User: The target is a DUF732 domain-containing protein from Mycobacteriaceae, possibly just one domain of it.

Target sequence: MLMSCVALTLIVAPSAHADSEDFVDYIASRGEATKGMEYEIIDLGQAICGMFQAGGTVDDVWDTLTQRNNAAWIVGSINYLCPDYLYLLD

Starting minibinder: EEEERRRRRRREARERLARAIREVLAEEERLESKLRSKRRAASRRSAGGSDGEREAIEEVKRELMAELIEALSEIIRLYIDLLDLSSQ

A model of the two together, with the target as the first chain:
């Protein structure tokens, strides 16, 4: 399977239709600024999901994020954008 | 005035991100072509040595996934930079 092409397409052209509005609301509830940045927040969540689709681990994403609230980004992305990867949260 | 500086910084960050995305797309096309070529070569050799052919194809898949993970990590870092600039 050419999963790489599918994963990349999802990152560049977010076609995922899960709860992206709820994802933005969740990120805002965790203290991140969201006004005027809704698309960028969704794009970042989609990129995190793309890491999991490519076989990346939670540690890979955590090390990359190196920001204020890594856990919110990882948990939010999985719960709202790519729930198939919920098993990674243990 | 200060708004103009913030808009300029955001625009520049978006341009860097767009370049990074285009580079990842180009790399994906190159790697997909490489994988397609390996699959065609394996088909021509017929069934003999199928374990070795599967291992070669799996090696290309692993290489492709590792390269994609690195590219996605760079994209994630660029989005984080963009978000940080916008929260100032």
């Amino acid at each position: 399977m050419l999963m790489s092409c599918v994963a990349l397409t999802l990152i560049v052209a977010p076609s995922a239709h899960a709860d992206s509005e709820d994802f933005v609301d969740y990120i805002a509830s965790r203290g991140e600024a969201t006004k005027g940045m809704e698309y960028e927040i969704i794009d970042l969540g989609q990129a995190i999901c793309g890491m999991f689709q490519a076989g990346g681990t939670v540690d890979d994403v955590w090390d990359t994020l190196t920001q204020r609230n890594n856990a919110a980004w990882i948990v939010g992305s999985i719960n709202y954008l790519c729930p198939d990867y919920l098993y990674l949260l243990d | 005035e200060e708004e103009e500086r913030r808009r300029r910084r955001r625009r520049e960050a978006r341009e860097r991100l767009a370049r990074a995305i285009r580079e990842v797309l180009a790399e994906e096309e190159r790697l997909e072509s490489k994988l397609r070529s390996k699959r065609r070569a394996a088909s021509r050799r017929s069934a003999g040595g199928s374990d070795g052919e599967r291992e070669a194809i799996e090696e290309v898949k692993r290489e492709l996934m590792a390269e994609l993970i690195e590219a996605l990590s760079e994209i994630i870092r660029l989005y984080i930079d963009l978000l940080d600039l916008s929260s100032q």

Where is the site?

Reply: It spans helical target residues, including E40, L44, A47, I48, M51, A54, T64 and W73, and loop residues such as M37, G55, G56 and L65 to Q67. All structures and outcomes here are computed, not measured.

User: The starting binder has no reliable pose, so no contacts can be assigned. What does E28V+E32I, written E28->V + E32->I here, do in its first helix?

Reply: This candidate ranks worse and is dropped. Replacing the charges with hydrophobic side chains still yields no dependable pose, so contacts cannot explain the decline.

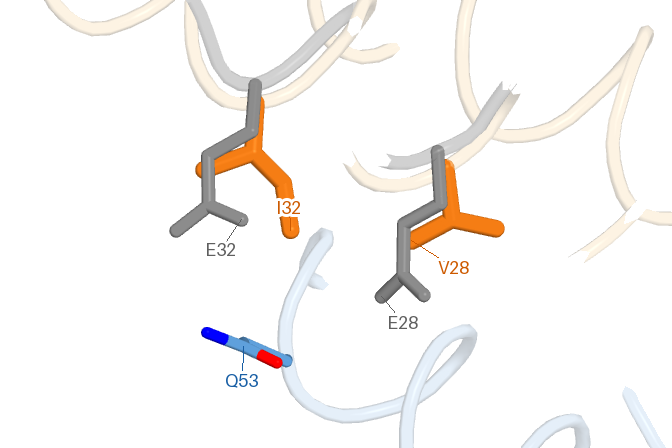
E28->V + E32->I near target Q53, with the old binder overlaid on the new pose; old side chains are gray, new ones orange and target residues blue. The close-ups each come from a single predicted structure, whose polar contacts are dashed; some don't hold up in repeat predictions, and the text doesn't count them.

User: What about Y79->W + I80->R in the second helix, also without established contacts?

Reply: Predicted affinity is lower, and the starting design stays. The binder remains unplaced, and neither mutation can be singled out.

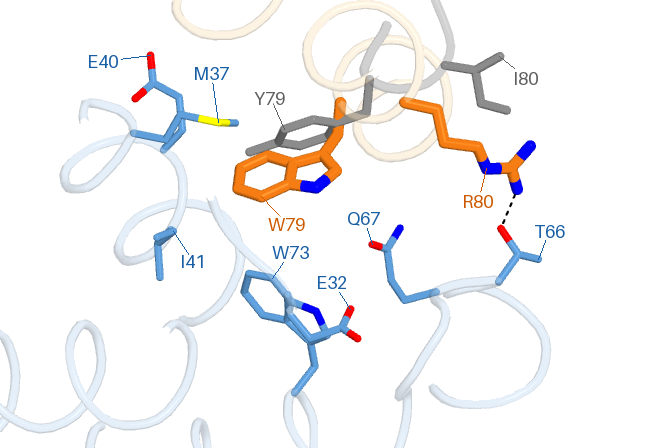
Y79->W + I80->R near target M37, E40, Q67 and W73, with the old binder overlaid on the new pose.

User: And M65->G, at another unplaced residue of that helix?

Reply: It ranks better and becomes the working design. A credible pose appears, with G65 just grazing target A54. Removing the long side chain may let the helix approach the target.

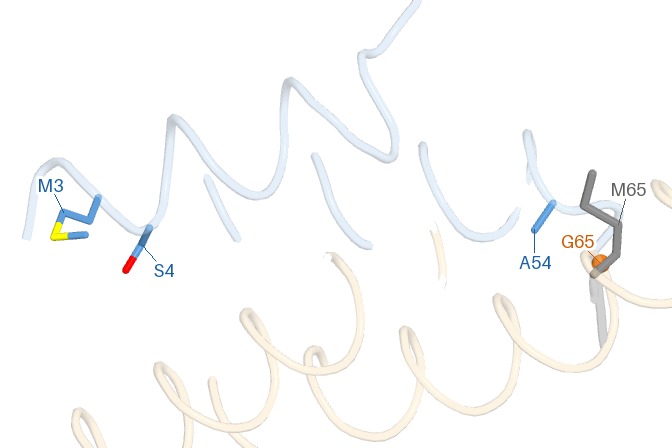
M65->G with target M3, S4 and A54.

User: Binder I76, in the second helix, packs against target L44, A47, I48, M51 and T64. How does I76->V fare?

Reply: The ranking is about level, so isoleucine stays. Valine keeps L44, A47 and T64 but loses the others. Binder I69 trades target M51 for G55, and binder I21 leaves target S4. A smaller branched hydrophobic residue apparently suffices.

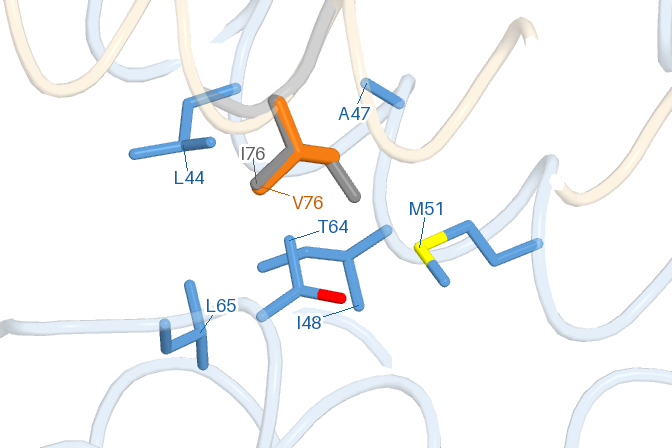
I76->V with target L44, A47, I48, M51, T64 and L65.

User: Further along, binder L83 rests on target M37 and W73. What happens with L83->T?

Reply: Predicted affinity is far lower, and leucine is retained. The pose becomes uncertain, probably because short, polar threonine cannot cover those nonpolar side chains.

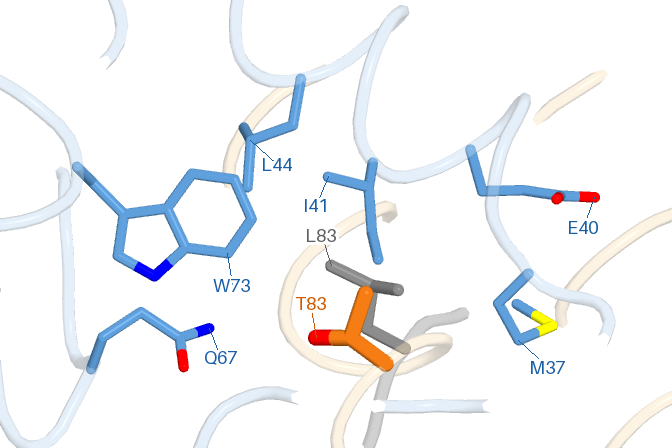
L83->T with target M37, L44, Q67 and W73.

User: A turn earlier, binder I80 lies against target L65 and Q67. What of I80->E?

Reply: That ranks far worse and is discarded. No reliable pose survives. Partly burying a negative charge against this loop is likely costly.

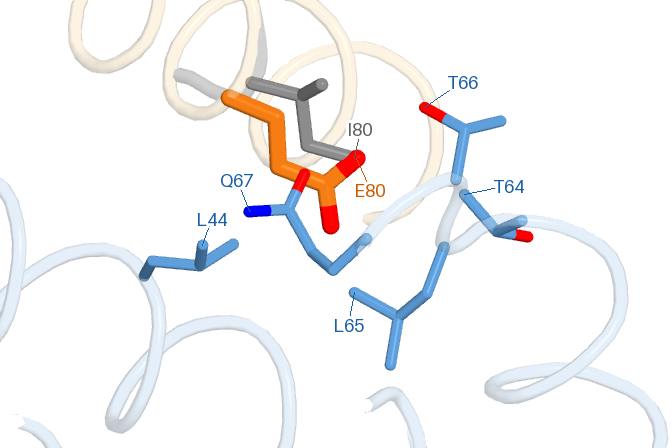
I80->E near target T64 to Q67, with the variant overlaid on the earlier pose.

User: How about I76->Q, where isoleucine meets the target patch around I48 and M51?

Reply: The candidate ranks worse, so I76 remains. The binder loses its defined placement, plausibly because an amide finds few hydrogen-bond partners on this mostly nonpolar surface.

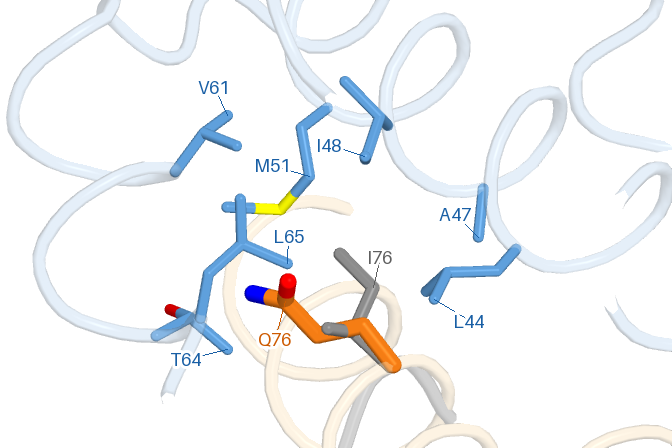
I76->Q near target L44, A47, I48 and M51, with the variant overlaid on the earlier pose.

User: Binder I69, also in the second helix, contacts target M51, A54 and G56. What does I69->D do?

Reply: It gives much lower predicted affinity and is set aside. The pose is no longer trustworthy. Aspartate presumably sacrifices hydrophobic packing while placing a charge where nothing offsets it.

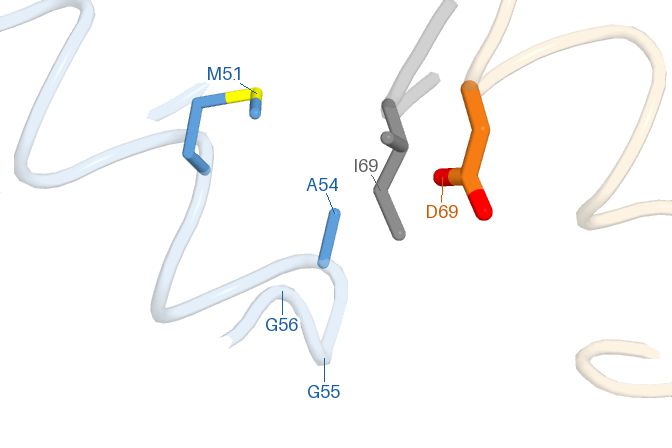
I69->D near target M51, A54, G55 and G56, with the variant overlaid on the earlier pose.

User: Consider L72->A + I80->Q + L83->F. Binder L72 touches target G50 and M51, I80 touches L65 and Q67, and L83 touches M37 and W73.

Reply: Together they rank better, making this the working design. The pose shifts, and A72 keeps only target M51. Q80 packs along target L65 to Q67, hydrogen-bonding to the backbone of T64 and T66 and also to T66 and Q67 themselves. F83 reaches target A33, M37, E40, L44, Q67 and W73.

Binder D84 gains a hydrogen bond to target Q67, Y79 meets target A47, and I69 swaps target A54 for G55. Binder R14 loses its salt bridge to target E40, and I21 leaves target S4. A neutral amide likely suits the loop and a broad ring the nonpolar patch, but no mutation earns separate credit.

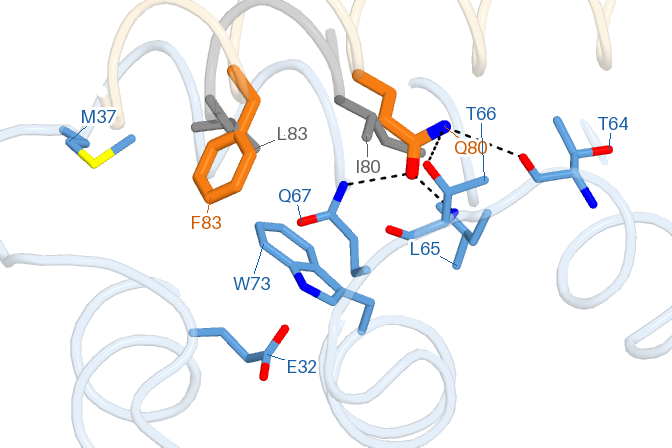
L83->F and I80->Q with target M37, T64 to Q67 and W73.

User: Binder I76 now contacts target A47, I48, M51 and T64. What about I76->F?

Reply: It ranks far worse and is not kept. The pose becomes unreliable. Since valine is tolerated, the ring is probably too bulky for this space.

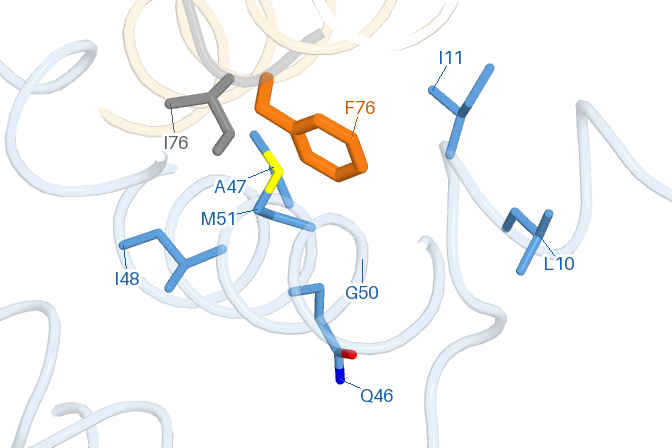
I76->F near target A47, I48 and M51, with the variant overlaid on the earlier pose.

User: In the same helix, binder S73 brushes target M51 and T64. And S73->A?

Reply: Predicted affinity is essentially unchanged, and serine stays. Alanine makes the same light contacts, suggesting the hydroxyl contributes little here.

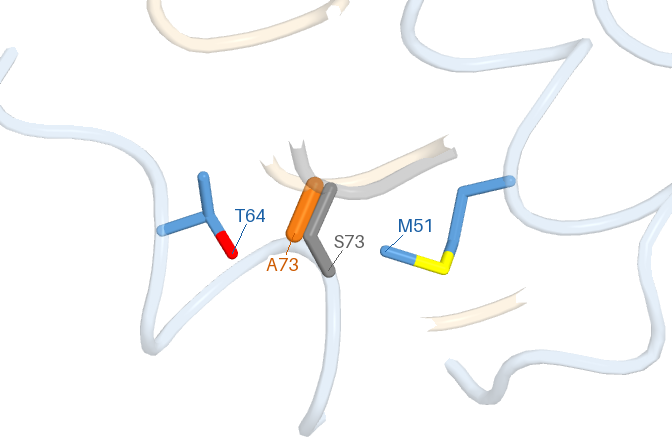
S73->A with target M51 and T64.

User: What does F83->H do, given that phenylalanine sits among target M37, L44, W73 and their neighbors?

Reply: Predicted affinity is far lower, so F83 remains. No convincing pose emerges. Histidine is aromatic but smaller and more polar, suggesting that hydrophobic bulk matters more than a ring as such.

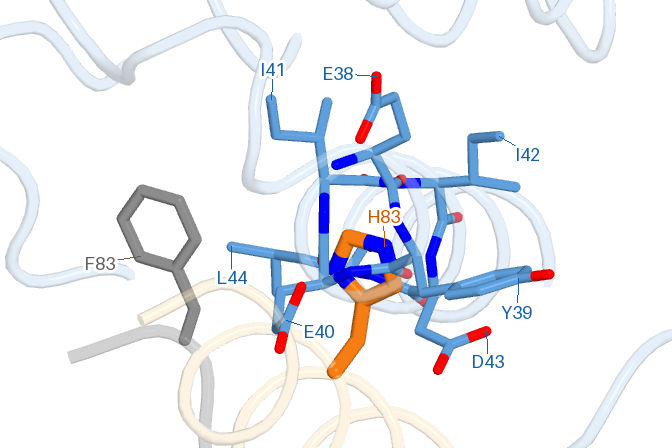
F83->H near target E38 to L44, with the variant overlaid on the earlier pose.

User: In the second helix, binder A71 has no persistent contact and R77 skims target T64. How does A71->K + R77->V compare?

Reply: It ranks about the same and is not adopted. K71 makes no lasting contact, V77 still skims T64, and binder S73 gains a hydrogen bond to T64. Both mutated positions seem peripheral.

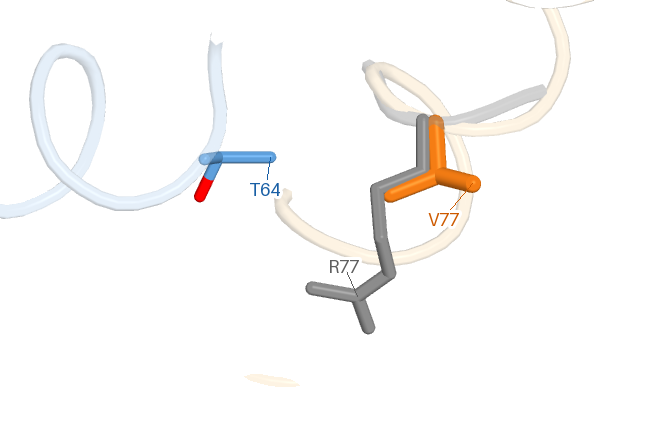
R77->V with target T64.

User: Binder L25, in the first helix, has no stable target contact. What about L25->N?

Reply: There is no real change in rank, and leucine stays. Asparagine also finds no partner, which may explain the tolerance, though binder S87 picks up target M37.

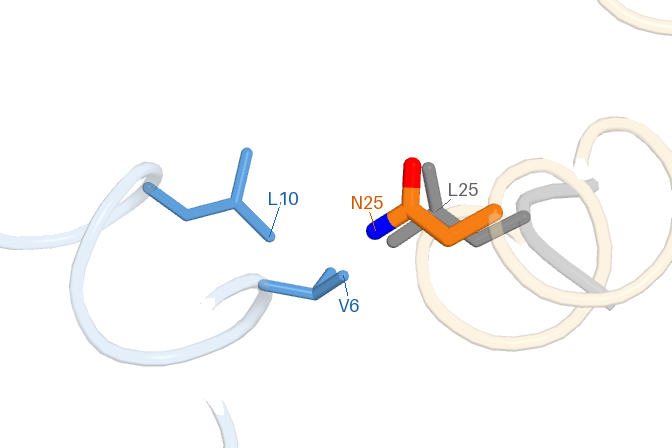
L25->N near target V6 and L10, with the old binder overlaid on the new pose.

User: A turn along, binder E29 likewise lacks steady contacts. And E29->F?

Reply: Predicted affinity holds level, leaving the working design as it is. The ring does not engage the target, so it presumably has nothing to add.

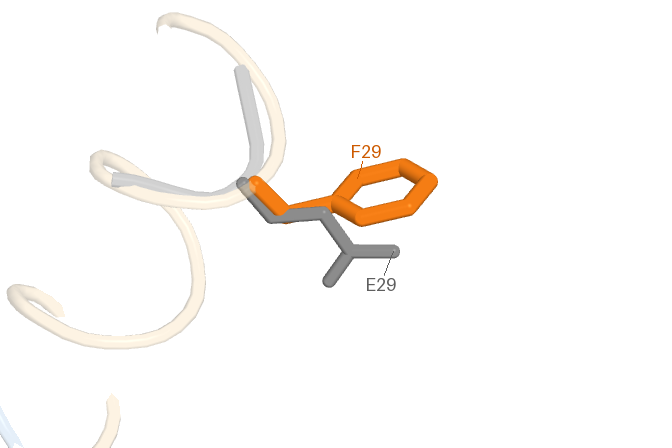
E29->F, with the old binder overlaid on the new pose and no target residue close enough to draw.

User: What about A13->L, at another first-helix residue with no consistent contact?

Reply: Predicted affinity is higher, and the mutation joins the working design. L13 makes no regular contact either, while binder F83 adds target I41. The effect may be indirect, and the contacts do not reveal its cause.

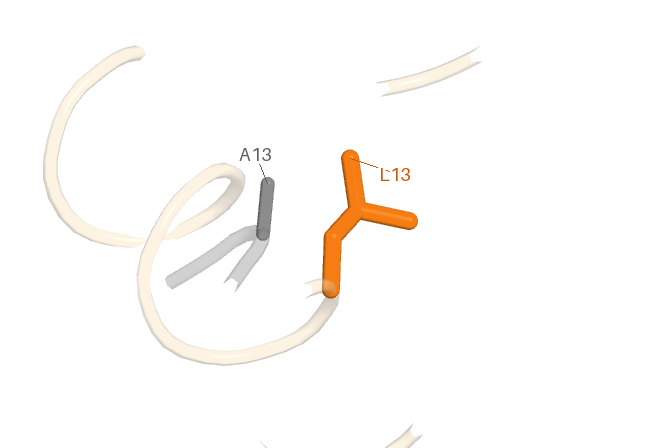
A13->L, with no target residue close enough to draw.

User: How does S73->H + Y79->V + F83->S fare? Binder S73 grazes target M51 and T64, Y79 packs on D43, L44 and A47, and F83 covers the patch around M37 and W73.

Reply: The combination ranks far worse and is rejected. Its pose is unresolved. Removing both large rings probably strips away much of the packing, consistent with the other polar substitutions at binder position 83, though the individual effects cannot be separated.

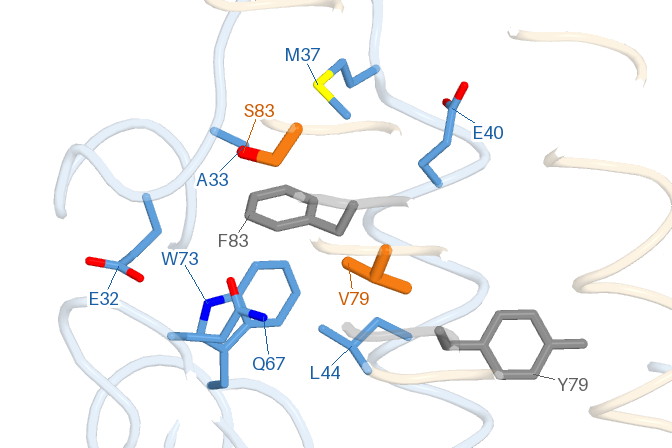
F83->S and Y79->V with target M37, E40, L44 and W73.

User: Neither binder V24, in the first helix, nor K61, in the second, holds a target contact. What does V24->F + K61->A do?

Reply: The pair ranks better and is carried forward. F24 packs against target A54, while A61 has no steady partner. Binder L68 also gains target A54, and I69 gains target D60. The ring may extend the interface, but either mutation could contribute.

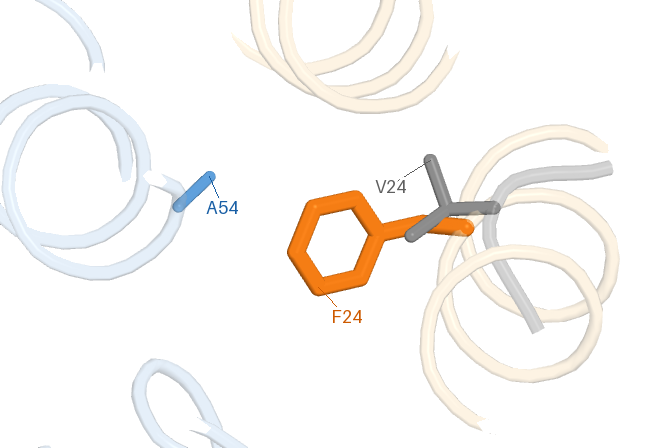
V24->F with target A54.

User: Which design comes out best overall?

Reply: This latest one, combining A13->L + V24->F + K61->A + M65->G + L72->A + I80->Q + L83->F. It ranks far better than the start, with a confidently predicted interface.

Final sequence: EEEERRRRRRRELRERLARAIREFLAEEERLESKLRSKRRAASRRSAGGSDGEREAIEEVARELGAELIEAASEIIRLYQDLFDLSSQ

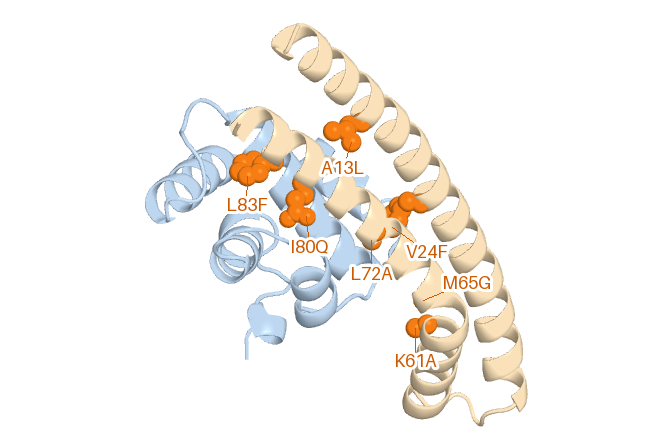
The whole final complex, with the target pale blue, the binder pale orange and side chains that differ from the start as orange spheres.

User: What does this target want from a binder?

Reply: The predictions favor one helix carrying most of the interface. Binder position 69 suits a hydrophobic residue against target M51, G55 and G56. Position 76 favors isoleucine or valine around target A47, and position 83 a large nonpolar side chain, such as phenylalanine, against target M37, L44 and W73.

At binder position 80, glutamine supplies hydrogen bonds to target T64, T66 and Q67, though it is tested only in combination. Binder Y79 covers target D43, L44 and A47, while S73, D84 and S86 hydrogen-bond to target T64, Q67 and E40, respectively. Near target A54, glycine is favored over methionine at binder position 65, and F24 and L68 add packing.

The predictions argue against acidic residues at binder positions 69 and 80, glutamine or a bulky ring at 76, and polar replacements at 83.